# Refining a minibinder against a Rufibacter STAS/SEC14 domain-containing protein

The target is a STAS/SEC14 domain-containing protein from Rufibacter.

Target sequence: MFRKTLFQNSFITIEMDITTDILFVNWTGEQTEETVKEGCSQMLDQVQLNKTRKVFNDNSEVVGNWSGAAEWGAKVWFPAMYAAGCQFFAWVLSKELYSQLSTQETLKYQIAGIIILNFEEREPALNWLTIM

Starting binder: MSFEELLKKALDILSPFKGGNVQVYNYGLRVLEAAKSEDDLEWFIEQDFETHDELAIVLAKLVKRREAR

Predicted structure:
């Protein structure tokens, strides 16, 4: 399995699997409104550059309350992701309560076009994207 | 069973999943309400799943069965 690192900093790693056309996004540690907006902007850049249809968004190692980014994520960023070609977004949930609540706060907004599914484990999220 | 009866049965199978993961449940509603084949609905009814993660996989397979027609 070959993954090419496209972007990496202290809180996010973005890789592409050249065999499956899936963009793997791994977030680590504490996230805030500011780090979420920065990481999401980097992810959008990679989706645009690579014409990505499928994103594996891994929050399993995330902690912290980033709900300040929820409305922006739903109303600005997800529509931009869809416009860039992203059709399927598999979201592996954080095990930490406040981060899970930030995800739920984002998804309470109506987000058209892109299909976003939440998963508790990595394997079913990857399986879903592979089937789609 | 008629198409309408199969669809009602499939939706009844989905209904307990409304709680816990509304994104997977809503995905299930969209997929089942777009179904046009009795064979696909019978296939769905016969699948085993207990969790939202398993349900999401079954629903993805149903979409691909429909697209293969």
């Amino acid at each position: 399995m070959f993954r090419k690192t496209l972007f990496q900093n202290s809180f996010i790693t973005i890789e592409m699997d050249i065999t499956t056309d899936i963009l793997f996004v791994n977030w680590t540690g504490e996230q805030t409104e500011e780090t979420v907006k920065e990481g999401c902007s980097q992810m959008l850049d990679q989706v645009q550059l690579n014409k990505t249809r499928k994103v594996f968004n891994d929050n399993s190692e995330v902690v912290g309350n980033w709900s300040g980014a929820a409305e922006w994520g739903a109303k600005v960023w997800f529509p931009a992701m869809y416009a860039a070609g992203c059709q399927f977004f598999a979201w592996v949930l954080s095990k930490e309560l406040y981060s899970q609540l930030s995800t739920q706060e984002t998804l309470k907004y109506q987000i058209a076009g892109i299909i976003i599914l939440n998963f508790e484990e990595r394997e079913p999220a990857l399986n879903w994207l592979t089937i789609m | 069973m008629s198409f309408e009866e199969l669809l009602k049965k499939a939706l009844d199978i989905l209904s307990p999943f409304k709680g816990g993961n509304v994104q997977v449940y809503n995905y299930g509603l969209r997929v089942l309400e777009a179904a046009k084949s009795e064979d696909d609905l019978e296939w769905f009814i016969e699948q085993d799943f207990e969790t939202h993660d398993e349900l999401a996989i079954v629903l993805a397979k149903l979409v691909k069965r429909r697209e293969a027609r």

Every structure and binding effect described here is a computational prediction rather than a laboratory measurement.

## N21L

Problem: The binder's loop residue Asn21 hydrogen-bonds to the backbone of the target's Asn118. Does N21L give better predicted affinity than the starting design has?

Solution: No, predicted affinity is far poorer. Leu21 rests against the target's Leu93, Gln100 and Gln104 instead. Its side chain cannot hydrogen-bond, and the new packing apparently fails to make up for that.

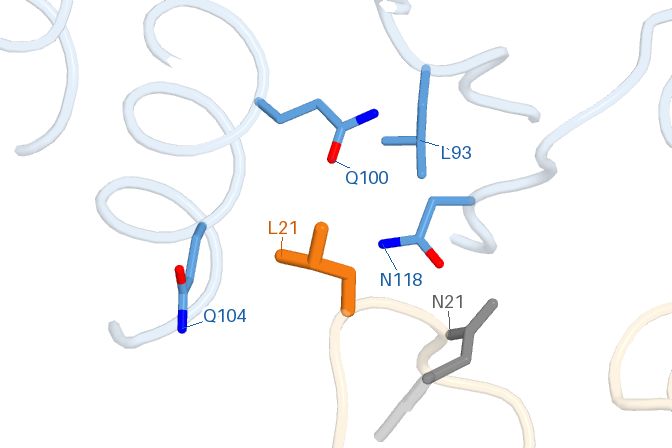
N21L beside the target's Leu93, Gln100, Gln104 and Asn118, with the old side chain gray, the new one orange and target residues blue. These views use one predicted model apiece and draw its polar contacts as dashes; the discussion ignores those that don't recur across predictions.

## N21L, V24M and Y27K

Problem: Near Asn21, the binder's second helix carries Val24, which grazes the target's Leu117 and Asn118, and Tyr27, which packs against Ile115, Leu117 and Trp128 and hydrogen-bonds to that tryptophan. Would you expect N21L, V24M and Y27K to help the binder engage?

Solution: No, they should greatly hinder engagement, and no reliable pose emerges. N21L is already costly alone, and a charged lysine in a hydrophobic patch may add to the damage.

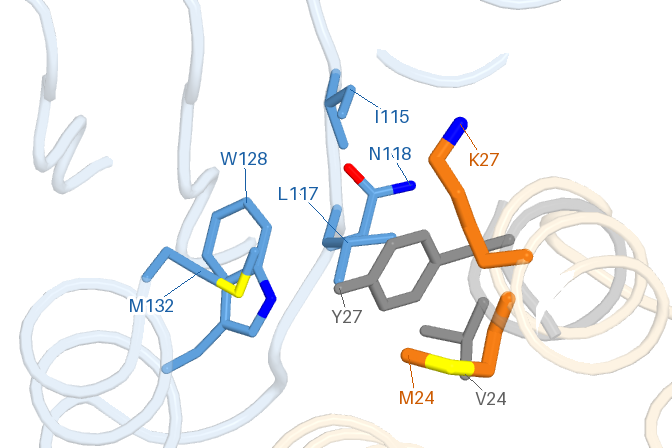
Y27K and V24M near the target's Ile115, Leu117, Asn118 and Trp128.

## R30H

Problem: Arg30, farther along the binder's second helix, only brushes the target's Ile115. How would predicted binding shift with R30H?

Solution: It would probably not shift. His30 makes no lasting contact with the target, and the arginine seems to have little to lose.

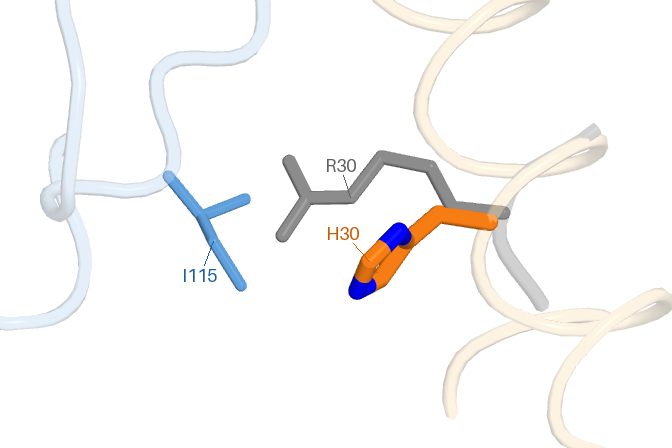
R30H near the target's Ile115.

## Y27D, R30W and A56F

Problem: Tyr27 and Arg30 face the target's Ile115, while Ala56, in the binder's fourth helix, packs against the target's Phe119. Do Y27D, R30W and A56F improve predicted affinity?

Solution: No, it is far poorer, with no dependable binding position. Aspartate puts a charge where a ring covered hydrophobic surface, and the larger residues may crowd the interface, but their effects cannot be separated.

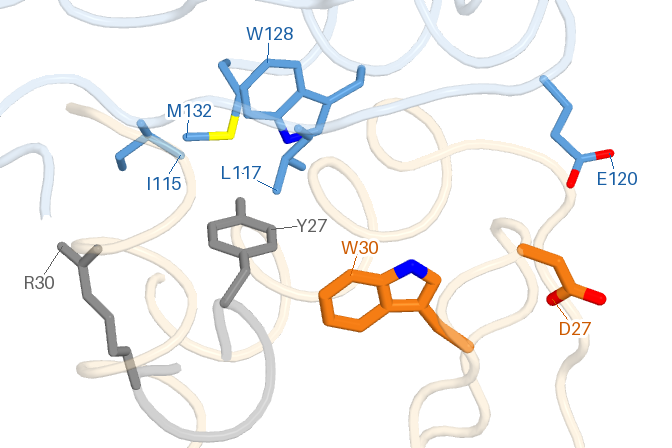
Y27D and R30W, laid onto the earlier pose, near the target's Ile115, Leu117 and Trp128.

## K64R

Problem: Lys64, in the binder's fourth helix, lies against the target's Ile131 and hydrogen-bonds to the backbone of Met132. Would you expect K64R to help engagement?

Solution: No, predicted engagement seems unaffected. Arg64 keeps the packing and bonds to the backbone of Ile131 instead. One long, positive side chain apparently serves as well as the other.

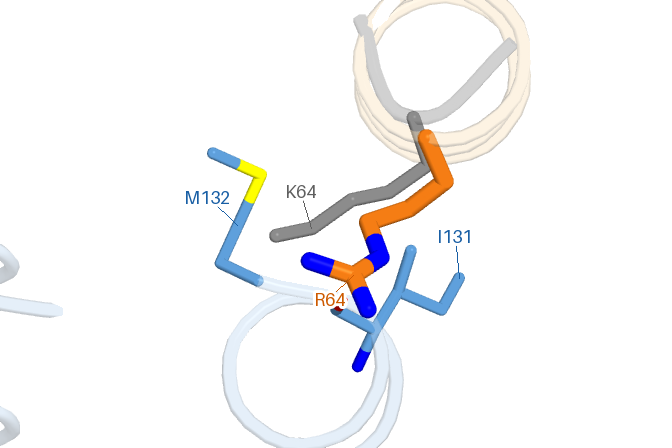
K64R beside the target's Ile131 and Met132.

## D53N, A60E and K64H

Problem: Along the binder's fourth helix, Asp53 touches the target's Pro124, while Ala60 and Lys64 meet Ile131 and Met132. How would binding shift with D53N, A60E and K64H?

Solution: It would likely weaken sharply, and the predicted complex becomes uncertain. A charged glutamate may fit badly where a small alanine meets hydrophobic side chains, though the other replacements could share the blame.

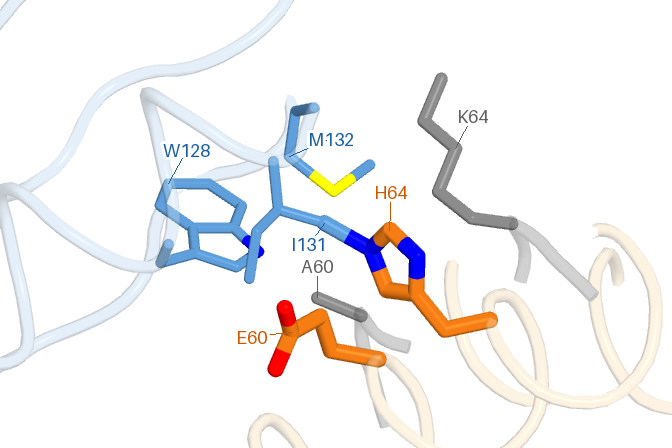
A60E and K64H near the target's Trp128, Ile131 and Met132.

## K64E

Problem: K64E reverses the charge of the binder lysine that contacts the target's Ile131 and Met132. Does it give better predicted affinity?

Solution: No, about equal affinity. Glu64 still packs against Ile131, without the hydrogen bond. The binder's Asp53 gains bonds to the backbone of the target's Glu120 and Glu121, while Ile57 loses the target's Ile131 and Ala60 loses Met132. Positive charge appears unnecessary at position 64.

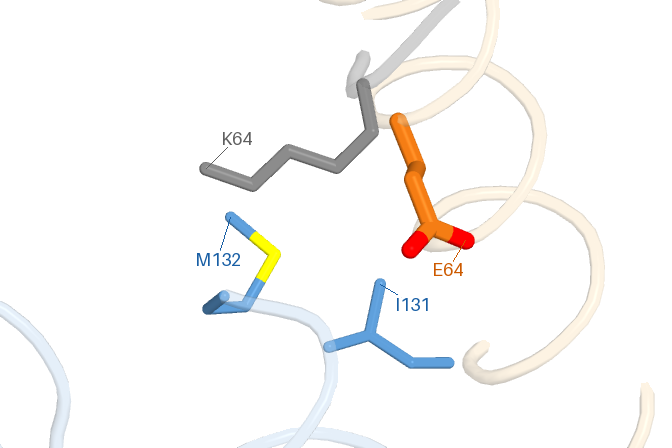
K64E beside the target's Ile131 and Met132.

## V24Y

Problem: The binder's Val24 hardly reaches the target's Leu117 and Asn118. Would you expect the larger side chain of V24Y to help engagement?

Solution: No, predicted engagement is about the same. Tyr24 packs against Leu117 and bonds to the backbone of Asn118, but Asn21 loses its own bond there. Elsewhere, the binder's Arg30 gains contact with the target's Gly113 and Ile115, Gln23 leaves the target's Leu107, and Ala56 trades Phe119 for Trp128. Gains and losses seem to cancel.

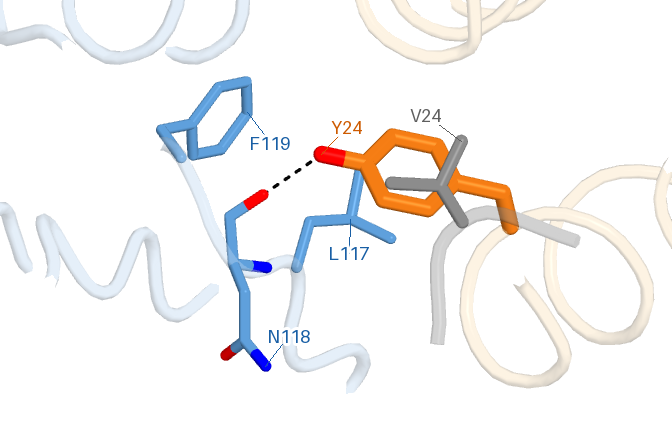
V24Y beside the target's Leu117, Asn118 and Phe119.

## D53N, A60V and K64N

Problem: The binder's Asp53 rests on the target's Pro124, Ala60 on Ile131 and Met132, and Lys64 on Ile131 with a bond to Met132. How would binding shift with D53N, A60V and K64N?

Solution: It would likely weaken greatly, with no trustworthy pose predicted. Since position 64 accepts either charge, suspicion falls on D53N or the added bulk at 60, but neither is tested alone.

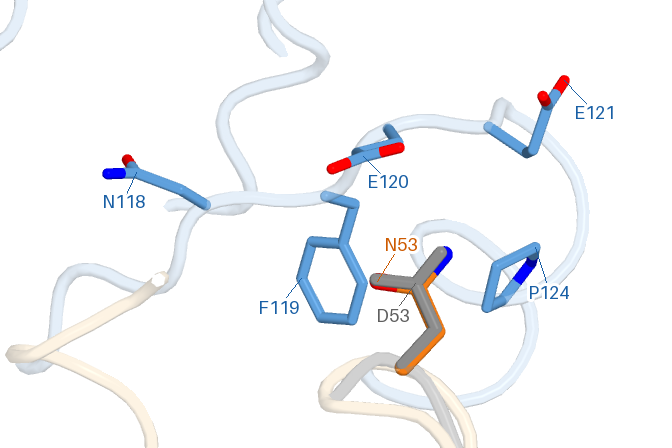
D53N, laid onto the earlier pose, near the target's Phe119, Glu120, Glu121 and Pro124.

## Y27F

Problem: The binder's Tyr27 packs against the target's Ile115, Leu117 and Trp128, and hydrogen-bonds to Trp128. Does Y27F, which removes the hydroxyl, give better predicted affinity?

Solution: Yes, better affinity, and this variant becomes the current lead. Phe27 keeps the packing and also reaches the target's Met132, while the binder's Arg30 settles against Ile115. This hydrophobic patch seems to prefer a plain ring, even at the price of a hydrogen bond.

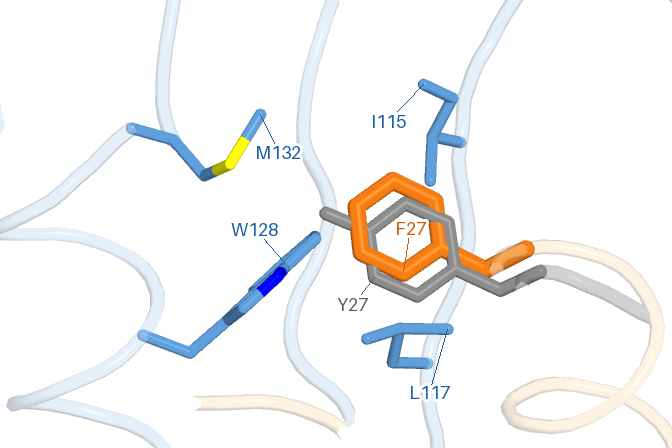
Y27F among the target's Ile115, Leu117, Trp128 and Met132.

## Q23F, V24Q and D53W

Problem: In the current lead, Gln23 of the second helix packs against the target's Leu107 and Leu117, Val24 grazes Leu117 and Asn118, and Asp53 touches Pro124. Would you expect Q23F, V24Q and D53W to help?

Solution: No, they should strongly hinder engagement. Phe23 keeps both leucine contacts, Gln24 packs against Leu117 and takes over Asn21's bond to Asn118, and Trp53 covers Phe119 and Pro124. These plausible contacts do not explain the drop.

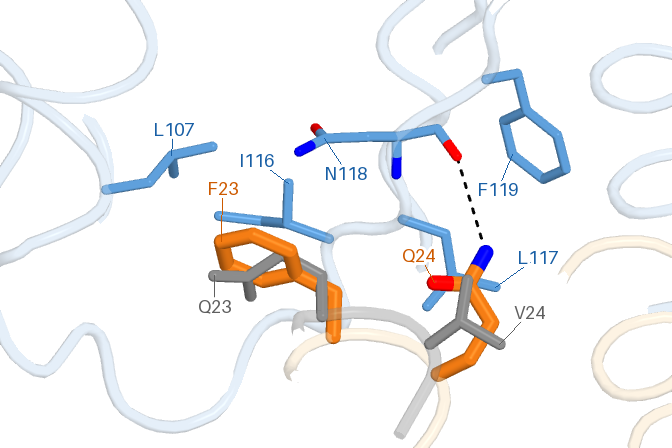
Q23F and V24Q near the target's Leu107, Leu117 and Asn118.

## V24Y, F27Y and D53Y

Problem: The current lead's Val24 skims the target's Leu117 and Asn118, Phe27 fills the patch around Trp128, and Asp53 meets Pro124. How would predicted binding shift with V24Y, F27Y and D53Y?

Solution: It would probably not shift. Tyr24 packs against Leu117 and again displaces Asn21's bond to Asn118. Tyr27 regains the Trp128 bond but loses Met132. Tyr53 packs against Phe119 and Pro124 and bonds to Glu120, while the binder's Ala56 leaves Phe119. The binder's Gln23 also gains bonds to the target's Ile116 and Asn118. The new contacts may offset the return to tyrosine at 27.

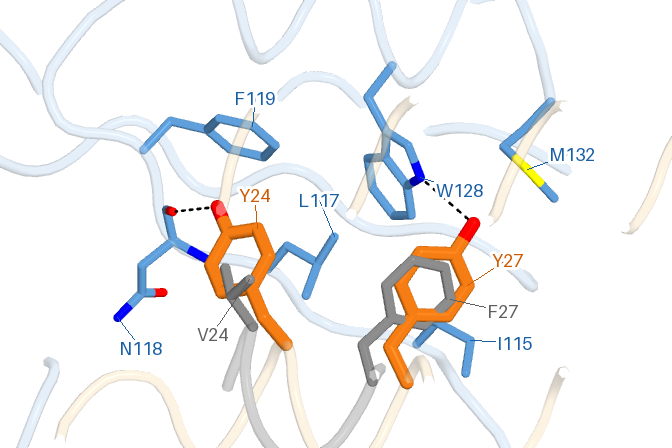
F27Y and V24Y near the target's Ile115, Leu117, Asn118 and Trp128.

## I57Y

Problem: Ile57, in the binder's fourth helix, packs against Asn127, Trp128 and Ile131 on a target helix. Does I57Y give better predicted affinity than the current lead has?

Solution: No, about equal affinity. Tyr57 keeps Asn127 and Ile131 but loses Trp128, and the binder's Lys61 comes away from Ile131. The site seems to have room for a ring without rewarding it.

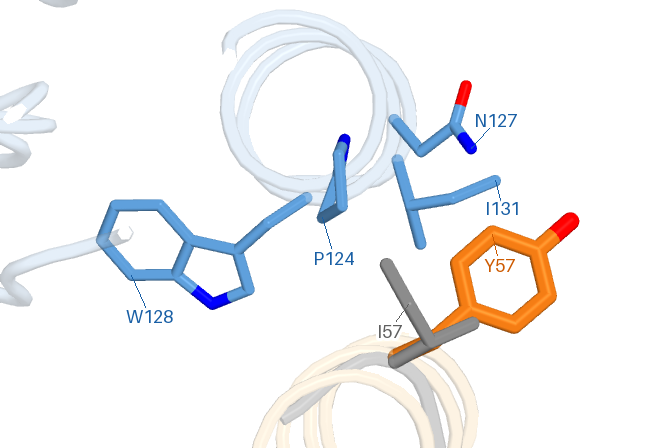
I57Y beside the target's Asn127, Trp128 and Ile131.

## R30K, A56V and K61Q

Problem: The current lead's Arg30 rests on the target's Ile115, Ala56 on Phe119, and Lys61 on Ile131. Would you expect R30K, A56V and K61Q to help engagement?

Solution: No, predicted engagement seems unaffected. Lys30 keeps Ile115, and Val56 extends its reach to Leu117 and Trp128. However, Gln61 only brushes Ile131, and the binder's Ile57 loses Trp128. The packing looks redistributed more than improved.

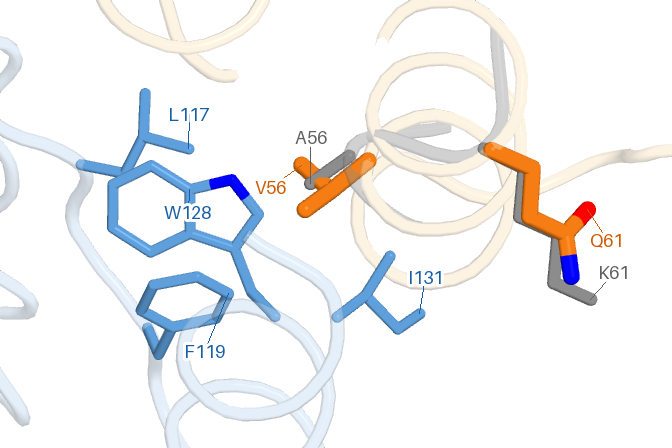
A56V and K61Q near the target's Leu117, Phe119, Trp128 and Ile131.

## R30Y, I57L and A60L

Problem: The binder's Arg30 touches the target's Ile115, Ile57 lies against Asn127, Trp128 and Ile131, and Ala60 meets Ile131 and Met132. How would predicted binding shift with R30Y, I57L and A60L?

Solution: It would likely weaken sharply, and the binder changes position. Tyr30 reaches the target's Phe88, Ile115 and Met132, Leu60 meets Trp128, and Leu57 has no stable contact. Among other rearrangements, Asn21 loses its bond to Asn118 and Asp53 leaves Pro124. Extra bulk at 30 or 60 may push the binder out of place.

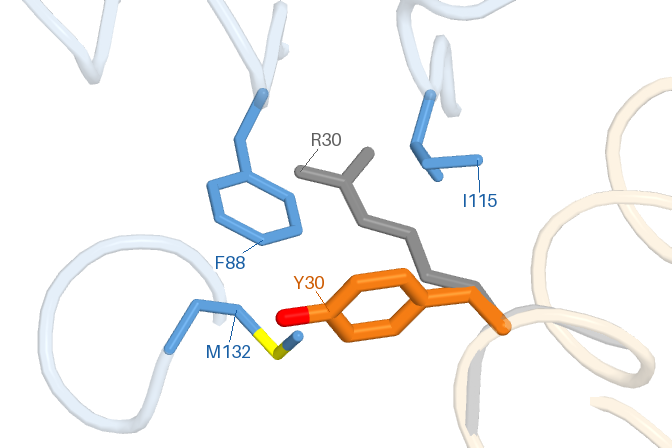
R30Y near the target's Phe88, Ile115 and Met132, with the old binder laid onto the new pose.

## Q23T, F27L and D53Y

Problem: The current lead's Gln23 lies on the target's Leu107 and Leu117, Phe27 on Ile115, Leu117, Trp128 and Met132, and Asp53 on Pro124. Do Q23T, F27L and D53Y improve predicted affinity?

Solution: No, it is far poorer, and no convincing pose appears. Tyr53 is tolerated in an earlier combination, so the smaller side chains at 23 and 27 are likelier causes, perhaps because they leave hydrophobic surface uncovered.

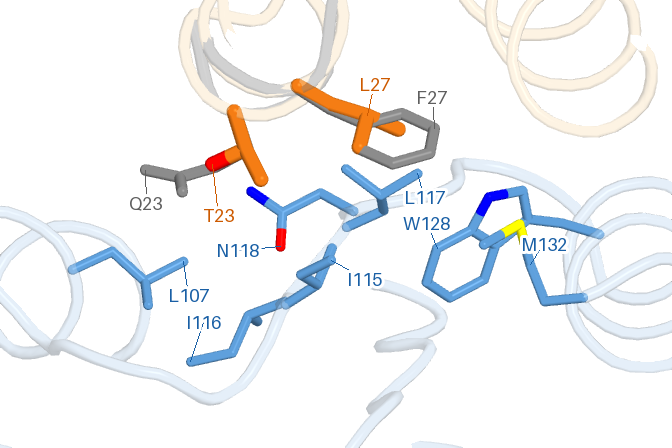
F27L and Q23T, laid onto the earlier pose, near the target's Leu107, Ile115, Leu117 and Trp128.

## S2T, L11F and I57V

Problem: The binder's Ser2, in a loop, and Leu11, in the first helix, make no lasting target contact. Ile57 packs against the target's Asn127, Trp128 and Ile131. Would you expect S2T, L11F and I57V to help engagement?

Solution: Yes, they should help, and this variant becomes the current lead. Thr2 and Phe11 stay off the target, while Val57 packs against Pro124 and Asn127. The binder's Gln23 gains a bond to the target's Asn118, and Asp53 gains packing with Phe119 and a bond to the backbone of Glu120. Valine may let the helix settle better, or Phe11 may adjust the binder's fold, but no replacement can take sole credit.

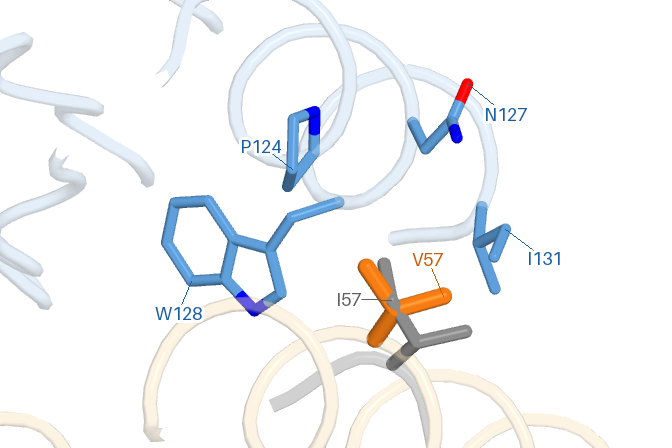
I57V beside the target's Pro124, Asn127, Trp128 and Ile131.

## The final design

The best design overall carries S2T, L11F, Y27F and I57V. It is predicted to bind better than the starting design, with a confidently modelled interface.

Final sequence: MTFEELLKKAFDILSPFKGGNVQVYNFGLRVLEAAKSEDDLEWFIEQDFETHDELAVVLAKLVKRREAR

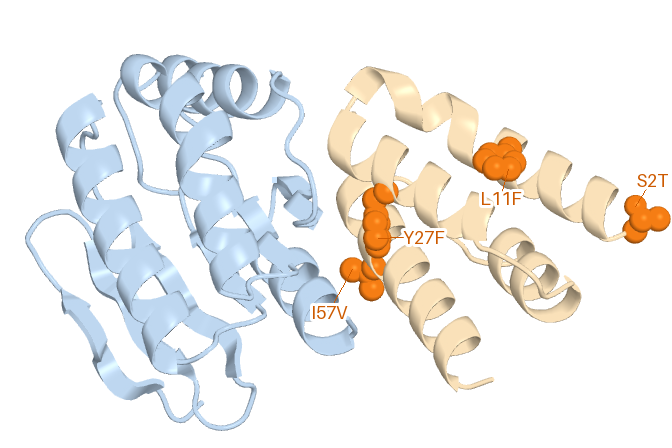
The final complex, with the target pale blue, the binder pale orange and the side chains that differ from the start as orange spheres.

## What this target wants from a binder

The predictions favor an aromatic ring at binder position 27, covering the target's Ile115, Leu117, Trp128 and Met132, with phenylalanine ahead of tyrosine. They also favor a hydrogen bond to the backbone of the target's Asn118, supplied by Asn21 or, at no apparent cost, by Tyr24. Gln23 complements it by packing against the target's Leu107 and Leu117 and bonding to Asn118.

On the binder's fourth helix, the favored design has Asp53 bonding to the target's Glu120–Glu121 loop and small hydrophobic residues at 56, 57 and 60, facing Phe119, Pro124, Asn127, Ile131 and Met132. Position 57 also tolerates larger side chains, 64 accepts either charge, and 30 takes arginine, histidine or lysine.

The clearest replacement to avoid is N21L. Predicted binding also drops steeply in every variant that removes the ring at 27, replaces Gln23, enlarges Ala60 or carries D53N, although those changes appear only in combinations. Finally, added contacts alone are a poor guide, since they often come at the expense of existing ones.